# A nanobody against an ABM domain-containing protein

The surface this nanobody covers is part helix and part β-strand, joined by loops, and it mixes hydrophobic side chains with charged ones. It belongs to an ABM domain-containing protein from Actinomycetes.

Target sequence: MKVMTEVSAIVEPGQEADLLDGFRRLLAEPRPDGLERTELLRGRDGAWRVQTLWRDQVALDQMRAAPEPPAAPRLFRQVGADPVLEVFRVEASTTDET

Starting nanobody: QVQLQESGGGLVQAGGSLRLSCAASERDFSIVAMGWFRQAPGREREFLAQIDLWVDKTYYAESVKDRTTISRDNAKNTVYLEMNNLNADDTGIYFCAAGRNSRPRLKENYGYWGQGTQVTVSS

Co-folded model of the target and the binder:
């Protein structure tokens, strides 16, 4: 069963370019095992989110057990934002053949 | 399934201090927040404090922030609530809670709750 993590924050307009640059640098780094997809999303009124799809709970647990702090919350804090985290189980998707 | 167990409640004299512990039965990294609530008789549960387990950020209710500390140990399965300068209004049942959403202060974001521990402040 896949797991999605969502890290979201309000980002000041003057910090949005740095946020985007920081996310692109993260994309250039080696990918954690079991990370299937990650996206930086821009919403209304300064809202931003990083959504990451993990192969399963074990992949998420292995990422969190690593000694380095999680990258997405750190990205937002580096631009002065205050991130909120949420974790979802993926109960169904368009690619689900079961 | 994660189960939460509070300890450290009991009778405390006014002006004293309290330290509560909340032990989680297992490690679950999808739990991103743990917090403390309390309930006085005849009232709704009231938010006291939250710690965000991914970034070690803390949040406090305005009414208690000057005398309250939430913390966790390095094992990550236990959180603590310390509260100083207690008064009779602090009497109630104290609940530990855990959730998959770190948005602060909202009891609706907590899916796991302990049974509660009674704290009684005598004056």
């Amino acid at each position: 069963m896949k797991v999605m993590t969502e890290v979201s924050a309000i980002v000041e307009p003057g910090q949005e370019a740095d946020l985007l640059d920081g996310f692109r640098r993260l994309l250039a780094e080696p990918r954690p095992d079991g990370l299937e997809r990650t996206e930086l999303l821009r919403g209304r009124d300064g809202a931003w989110r990083v959504q990451t799809l993990w192969r399963d709970q074990v992949a998420l647990d292995q990422m969190r057990a690593a000694p380095e702090p999680p990258a997405a919350p750190r990205l937002f804090r580096q631009v002065g934002a205050d991130p909120v985290l949420e974790v979802f189980r993926v109960e169904a998707s368009t690619t689900d053949e079961t | 399934q994660v189960q939460l167990q509070e300890s450290g409640g009991g009778l405390v004299q006014a002006g004293g201090s309290l330290r509560l512990s909340c032990a989680a039965s297992e490690r679950d990294f999808s739990i991103v927040a743990m917090g403390w609530f309390r309930q006085a008789p005849g009232r709704e549960r009231e938010f006291l404090a939250q710690i965000d387990l991914w970034v070690d950020k803390t949040y406090y209710a305005e009414s208690v922030k000057d005398r309250t500390t939430i913390s966790r140990d390095n094992a990550k399965n236990t959180v603590y609530l310390e509260m100083n300068n207690l008064n009779a209004d602090d009497t109630g049942i104290y609940f530990c809670a855990a959730g998959r959403n770190s948005r602060p202060r909202l009891k609706e974001n907590y899916g796991y709750w302990g049974q509660g521990t009674q704290v009684t402040v005598s004056s």

Residues are numbered sequentially along each chain, not by an antibody scheme. All structures and binding effects here are model predictions, and experiments might tell a different story.

At the start, the binder's CDR1 lies against the target's helical Asp61 and Arg64 and reaches its strand at Leu85 and Val87. CDR2 meets the helices and nearby loops, while CDR3 runs along the strand from Val84 to Val87. Each trial changes the best design so far, called the incumbent, and is compared with it.

## The flanks of CDR2

What happens when Y59F takes a hydroxyl off CDR2? Predicted binding stays about the same, so the incumbent remains. The binder's Tyr59 only grazes the target's Asp82, and phenylalanine makes no lasting contact. The hydroxyl seems to contribute little.

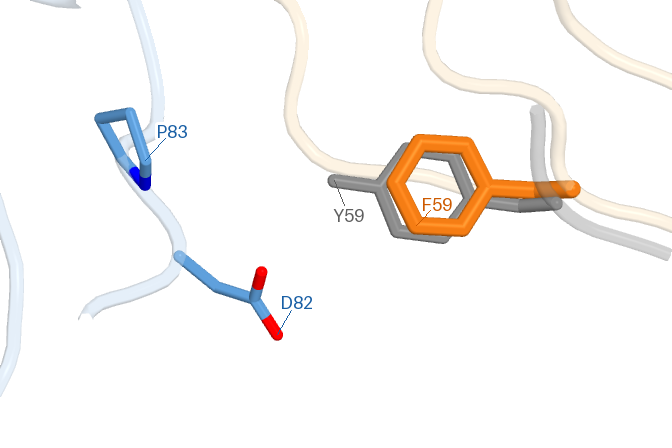
Y59F near the target's Asp82 and Pro83, with the old side chain in gray, the new one in orange and target residues in blue. Each close-up shows one of several predicted models, with close polar atoms joined by dashes; the description keeps to bonds found in a majority of the models.

How does the design respond to L53W together with Y59F? The pair is predicted to diminish binding sharply and is dropped. The binder's Leu53 only brushes the target's Arg64, yet the variant cannot be placed reliably on the target. Since Y59F alone makes little difference, the tryptophan is the likely cause, perhaps because its bulk disturbs the shape of CDR2.

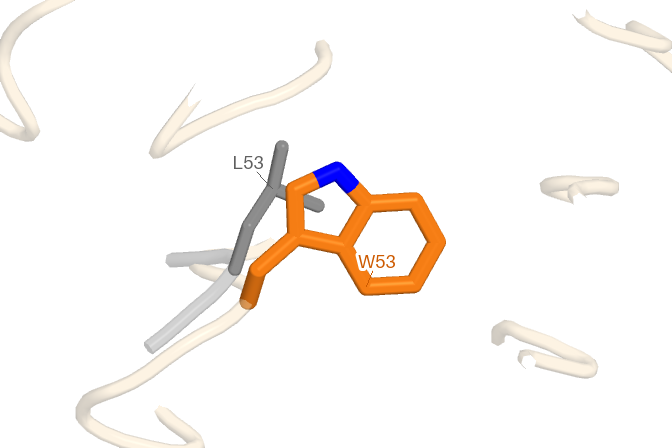
L53W, with no target residue close enough to be drawn.

## CDR3 and the strand around Glu86

What comes of making CDR3 more hydrophobic with N101M and R103I? Predicted binding falls steeply, and neither mutation is kept. In the incumbent, Asn101 lies against the target's Glu86 and hydrogen-bonds to it, while Arg103 rests on the target's Val84. The variant has no dependable binding position. Removing polar groups beside an acidic residue is plausibly costly, though the two mutations cannot be judged separately.

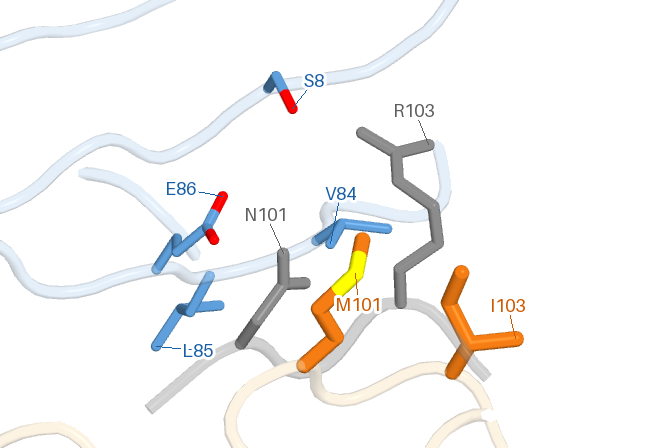
N101M and R103I with the target's Ser8, Val84, Leu85 and Glu86.

What does N101H do on its own? It is predicted to diminish binding, so Asn101 stays. The variant's placement is uncertain, leaving no clear counterpart to the asparagine's hydrogen bond with the target's Glu86. Histidine can also donate a hydrogen bond, but its larger, rigid ring may fit this spot poorly.

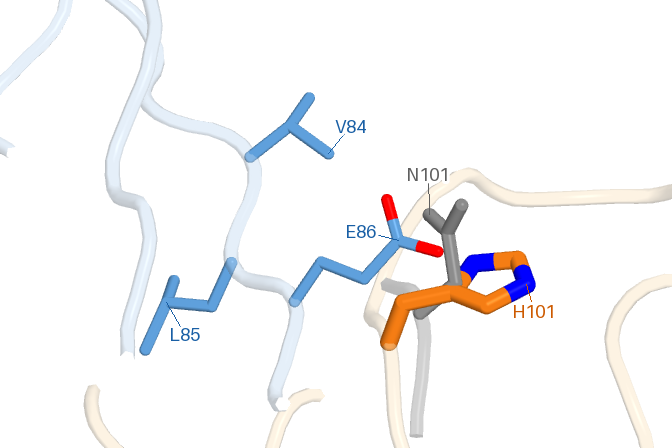
N101H beside the target's Val84, Leu85 and Glu86.

Further along CDR3, what is the effect of R105G? The mutation is predicted to boost binding, and the variant becomes the incumbent. Neither the binder's arginine nor the glycine replacing it keeps steady contact with the target, so the contacts do not explain the gain. A change in how the loop can bend is one possibility.

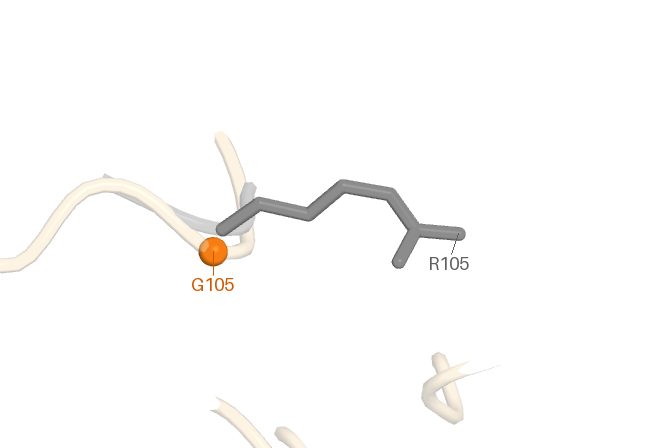
R105G, with no target residue near enough to appear.

How do D56P in CDR2 and N101S in CDR3 fare together? They are predicted to boost binding, and both are carried forward. The binder's Asp56 has no stable contact, whereas Pro56 settles against the target's helical Arg77, although the neighbouring Val55 loses its backbone hydrogen bond to that arginine. Ser101 keeps the asparagine's contact and hydrogen bond with the target's Glu86. Proline may steady its loop and serine may fit neatly, but neither can be credited alone.

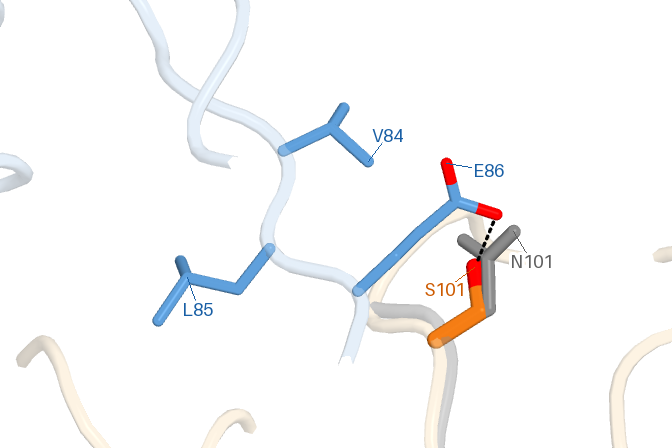
N101S with the target's Val84, Leu85 and Glu86.

What if that serine becomes aspartate, in S101D? A large drop in binding is predicted, and the incumbent stands. Ser101 hydrogen-bonds to the target's Glu86, but with aspartate no trustworthy complex emerges. The likely reason is that one carboxylate now faces another. Aspartate is about the size of the tolerated asparagine, which points to charge rather than bulk.

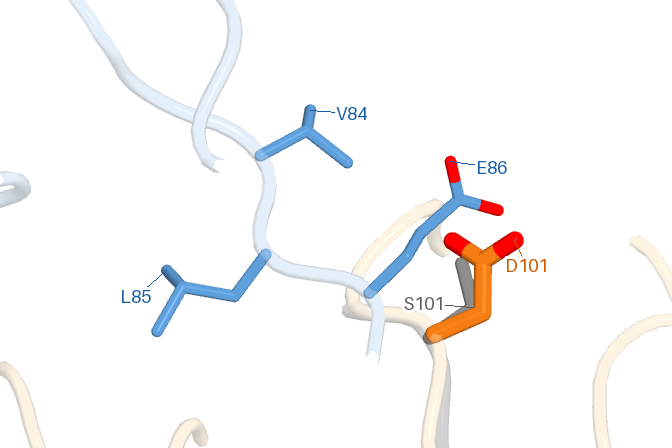
S101D, laid onto the earlier design's pose, with the target's Val84, Leu85 and Glu86.

## Where CDR1 and CDR3 meet Leu85 and Val87

What does an aromatic ring in CDR1, from S30F, bring? It is predicted to diminish binding greatly and is set aside. The binder's small Ser30 nestles against the target's Val87, while the phenylalanine variant finds no convincing position. There may be too little room for a ring between the target's strand and helix.

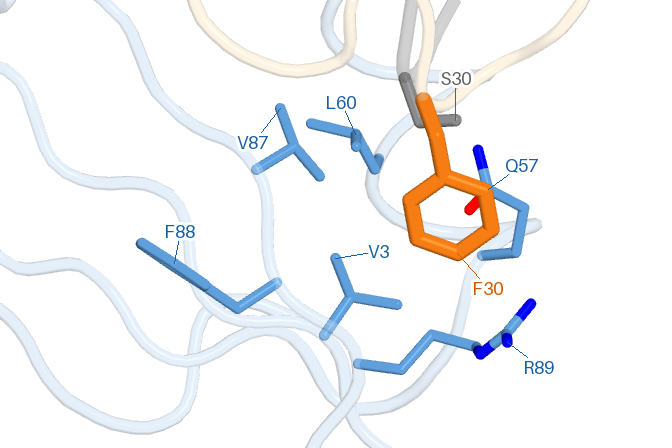
S30F, laid onto the earlier design's pose, among the target's Val3, Gln57, Leu60, Val87, Phe88 and Arg89.

How does S102P in CDR3 turn out? Predicted binding is much weaker, so the serine stays. The binder's Ser102 pairs backbone to backbone with the target's Leu85 and also hydrogen-bonds to that backbone through its side chain. With proline, the binding position is unresolved. Proline has neither a backbone NH nor a hydroxyl, and it restricts the chain's shape, so it is probably a poor partner for an exposed strand edge.

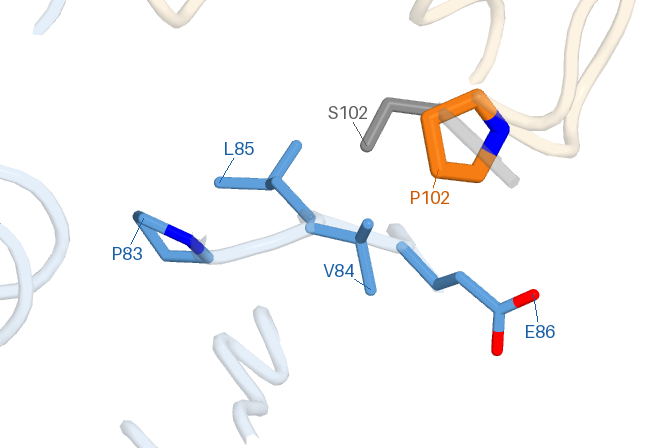
S102P alongside the target's Pro83, Val84, Leu85 and Glu86.

What follows from combining S30E in CDR1 with R100L in CDR3? The combination is predicted to diminish binding severely and is not adopted. The binder's Glu30 forms a salt bridge with the target's Arg89 in place of the serine's contact with Val87. Leu100 removes a positive charge near Arg89, but it lacks the arginine's backbone hydrogen bond to Val87 and only skims the strand.

Other binder residues shift too. Phe29 leaves the target's Asp61 and Arg64 for Val3, Gln57 and Val87, and Val55 loses touch with Arg77. Better charge matching apparently cannot make up for a disturbed fit.

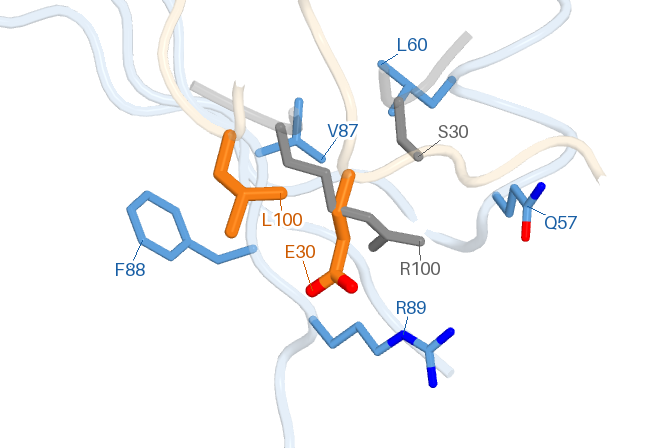
R100L and S30E with the target's Gln57, Leu60, Val87, Phe88 and Arg89.

## The helix from Gln57 to Arg64

What does W54Q do to CDR2? It is predicted to diminish binding, and the tryptophan is retained. The binder's Trp54 spreads across the target's Leu60, Met63, Arg64, Pro70 and Leu85, whereas glutamine reaches only Arg64 and Leu85. A backbone hydrogen bond to Arg64 also passes from the binder's Leu53 to its Phe29. A smaller, polar side chain seems unable to cover this largely hydrophobic patch.

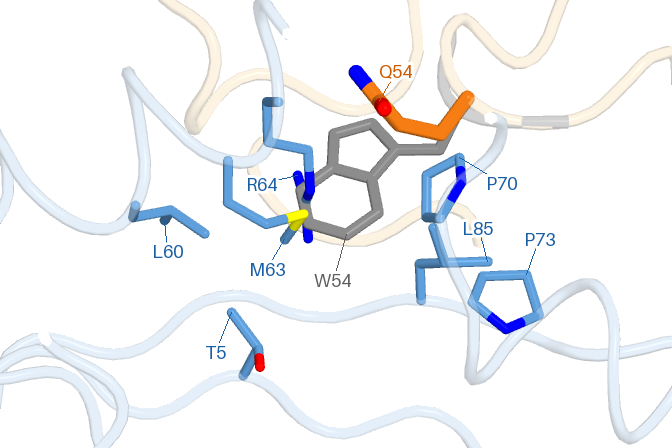
W54Q amid the target's Thr5, Leu60, Met63, Arg64, Pro70, Pro73 and Leu85.

And the neighbouring mutation, L53Q? The prediction is essentially unchanged, so the incumbent keeps its place. By this stage the binder's Leu53 has a backbone hydrogen bond to the target's Arg64, which Gln53 merely brushes. That bond appears dispensable. The position accepts a medium-sized side chain, polar or not, which fits the idea that bulk is the trouble with tryptophan.

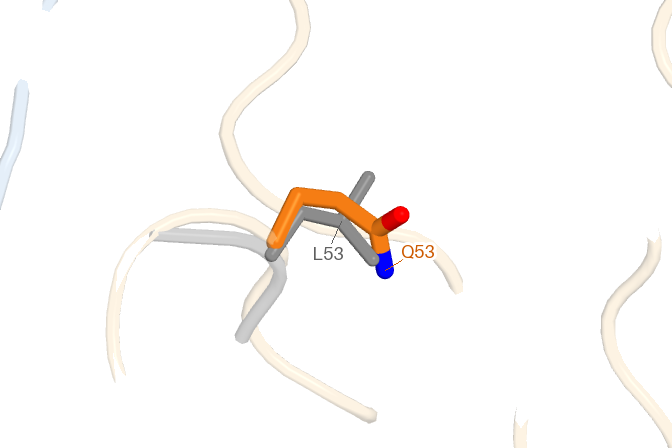
L53Q, with no target residue within drawing distance.

What happens when F29A removes a ring from CDR1? It is predicted to boost binding substantially, giving a new incumbent. The binder's Phe29 lies against the target's Asp61 and Arg64. Ala29 keeps those contacts, adds Leu60 and makes a backbone hydrogen bond to Asp61, while the binder's Asp28 gains a hydrogen bond to the target's Gln57. The small side chain probably lets the loop draw closer to the helix.

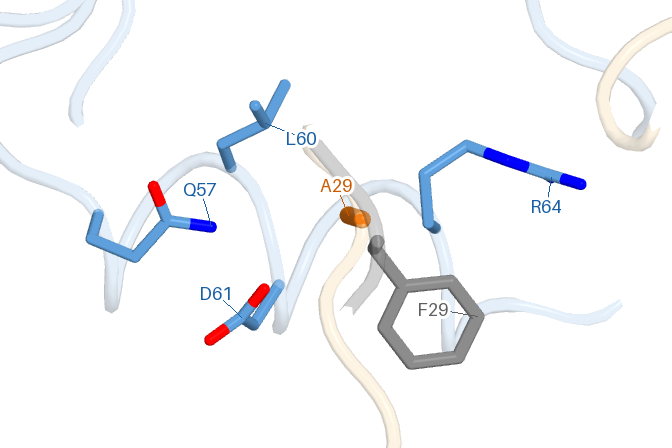
F29A against the target's Gln57, Leu60, Asp61 and Arg64.

## Along the strand and beside Gln57

How does R100L fare alone in this incumbent? Binding is predicted to weaken, so Arg100 stays. Both arginine and leucine make the binder's backbone hydrogen bond to the target's Val87, leaving the loss unexplained by contacts. The result does suggest that R100L contributes to the earlier drop seen with S30E.

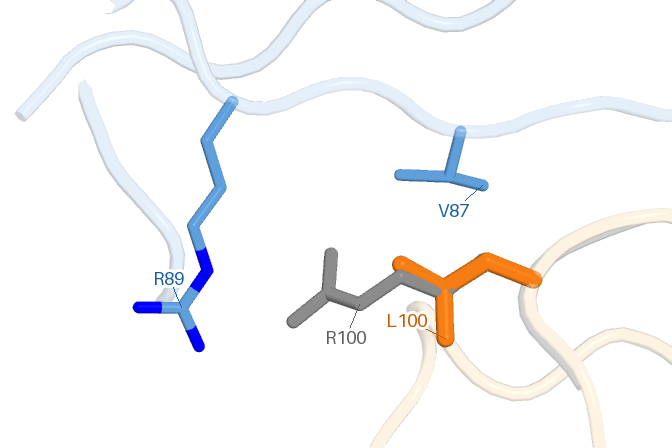
R100L near the target's Val87 and Arg89.

What about S30I in CDR1 paired with S102Q in CDR3? Together they are predicted to diminish binding drastically, and both are discarded. In the incumbent, Ser30 touches the target's Val87 and Ser102 hydrogen-bonds to the backbone of its Leu85. The variant cannot be positioned with any assurance. Both mutations enlarge a serine close to the strand, so crowding at either site could be responsible.

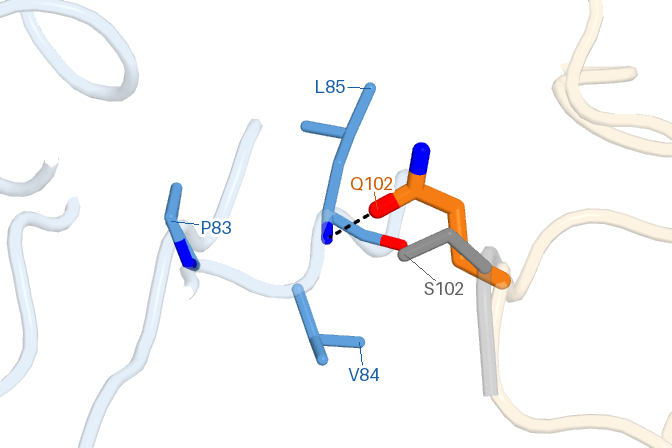
S102Q with the target's Pro83, Val84 and Leu85.

What is the effect of neutralising a CDR1 charge with D28N? Predicted binding holds level, and the incumbent is kept. The binder's Asn28 preserves the hydrogen bond to the target's Gln57 and removes a negative charge near its Asp61. The binder's Ser30 also gains a hydrogen bond to Gln57. These changes bring no clear benefit, suggesting that the repulsion is minor.

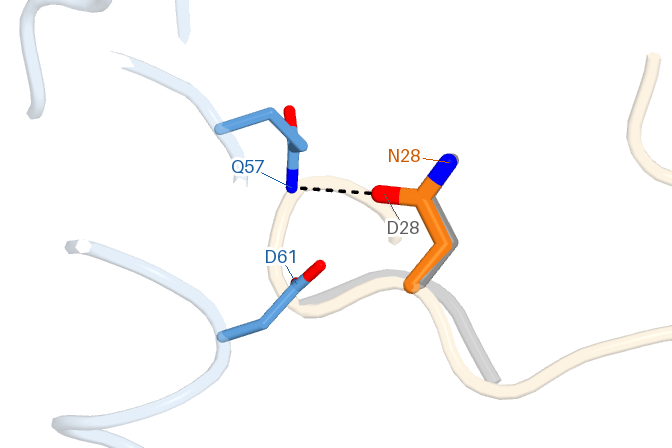
D28N beside the target's Gln57 and Asp61.

What does one extra methyl group do in S102T? It leaves predicted binding much as it is and is not carried forward. The binder's Thr102 retains the serine's backbone and side-chain hydrogen bonds to the target's Leu85 and adds some packing against it. Keeping a small hydroxyl-bearing residue seems to matter more than the added contact.

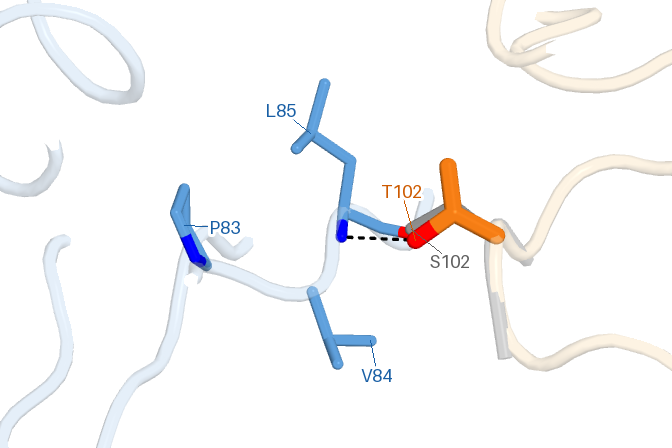
S102T next to the target's Pro83, Val84 and Leu85.

## The whole interface

The best design overall carries F29A, D56P, N101S and R105G. It is predicted to bind far better than the starting nanobody, and its interface is modelled with confidence.

Final nanobody: QVQLQESGGGLVQAGGSLRLSCAASERDASIVAMGWFRQAPGREREFLAQIDLWVPKTYYAESVKDRTTISRDNAKNTVYLEMNNLNADDTGIYFCAAGRSSRPGLKENYGYWGQGTQVTVSS

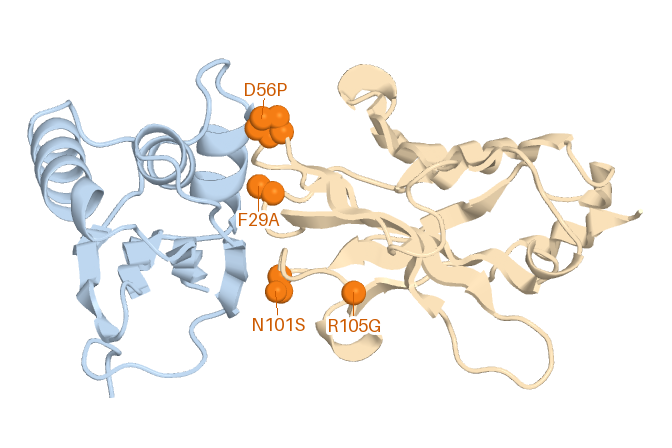
The final complex, with the target in pale blue, the binder in pale orange and the side chains that differ from the start as orange spheres.

## What this target wants from a binder

Along the target's strand, the predictions favor backbone pairing from binder positions 100 and 102 to Val87 and Leu85. They prefer arginine to leucine at 100, and serine or threonine at 102. Position 101 suits a small, uncharged hydrogen-bond donor facing Glu86, such as serine or asparagine. In the final model, the binder's Arg103 touches Val84 and forms a salt bridge with Glu86, though it is never tested alone.

On the helical side, the predictions favor tryptophan at binder position 54 to cover the target's patch around Leu60, Met63, Pro70 and Leu85. In CDR1 they favor small residues, with alanine at 29 against the helix and serine at 30 against Val87. Pro56 against the target's Arg77 is supported only jointly with Ser101, and Gly105 is favored without any steady contact. Binder positions 28, 53 and 59 tolerate modest changes.

The predictions argue against aspartate or histidine at 101, proline at 102, glutamine at 54, and bulky side chains at 29, 30 and probably 53. They also warn against pursuing a salt bridge to the target's Arg89 at the expense of backbone pairing and a close fit to the helix.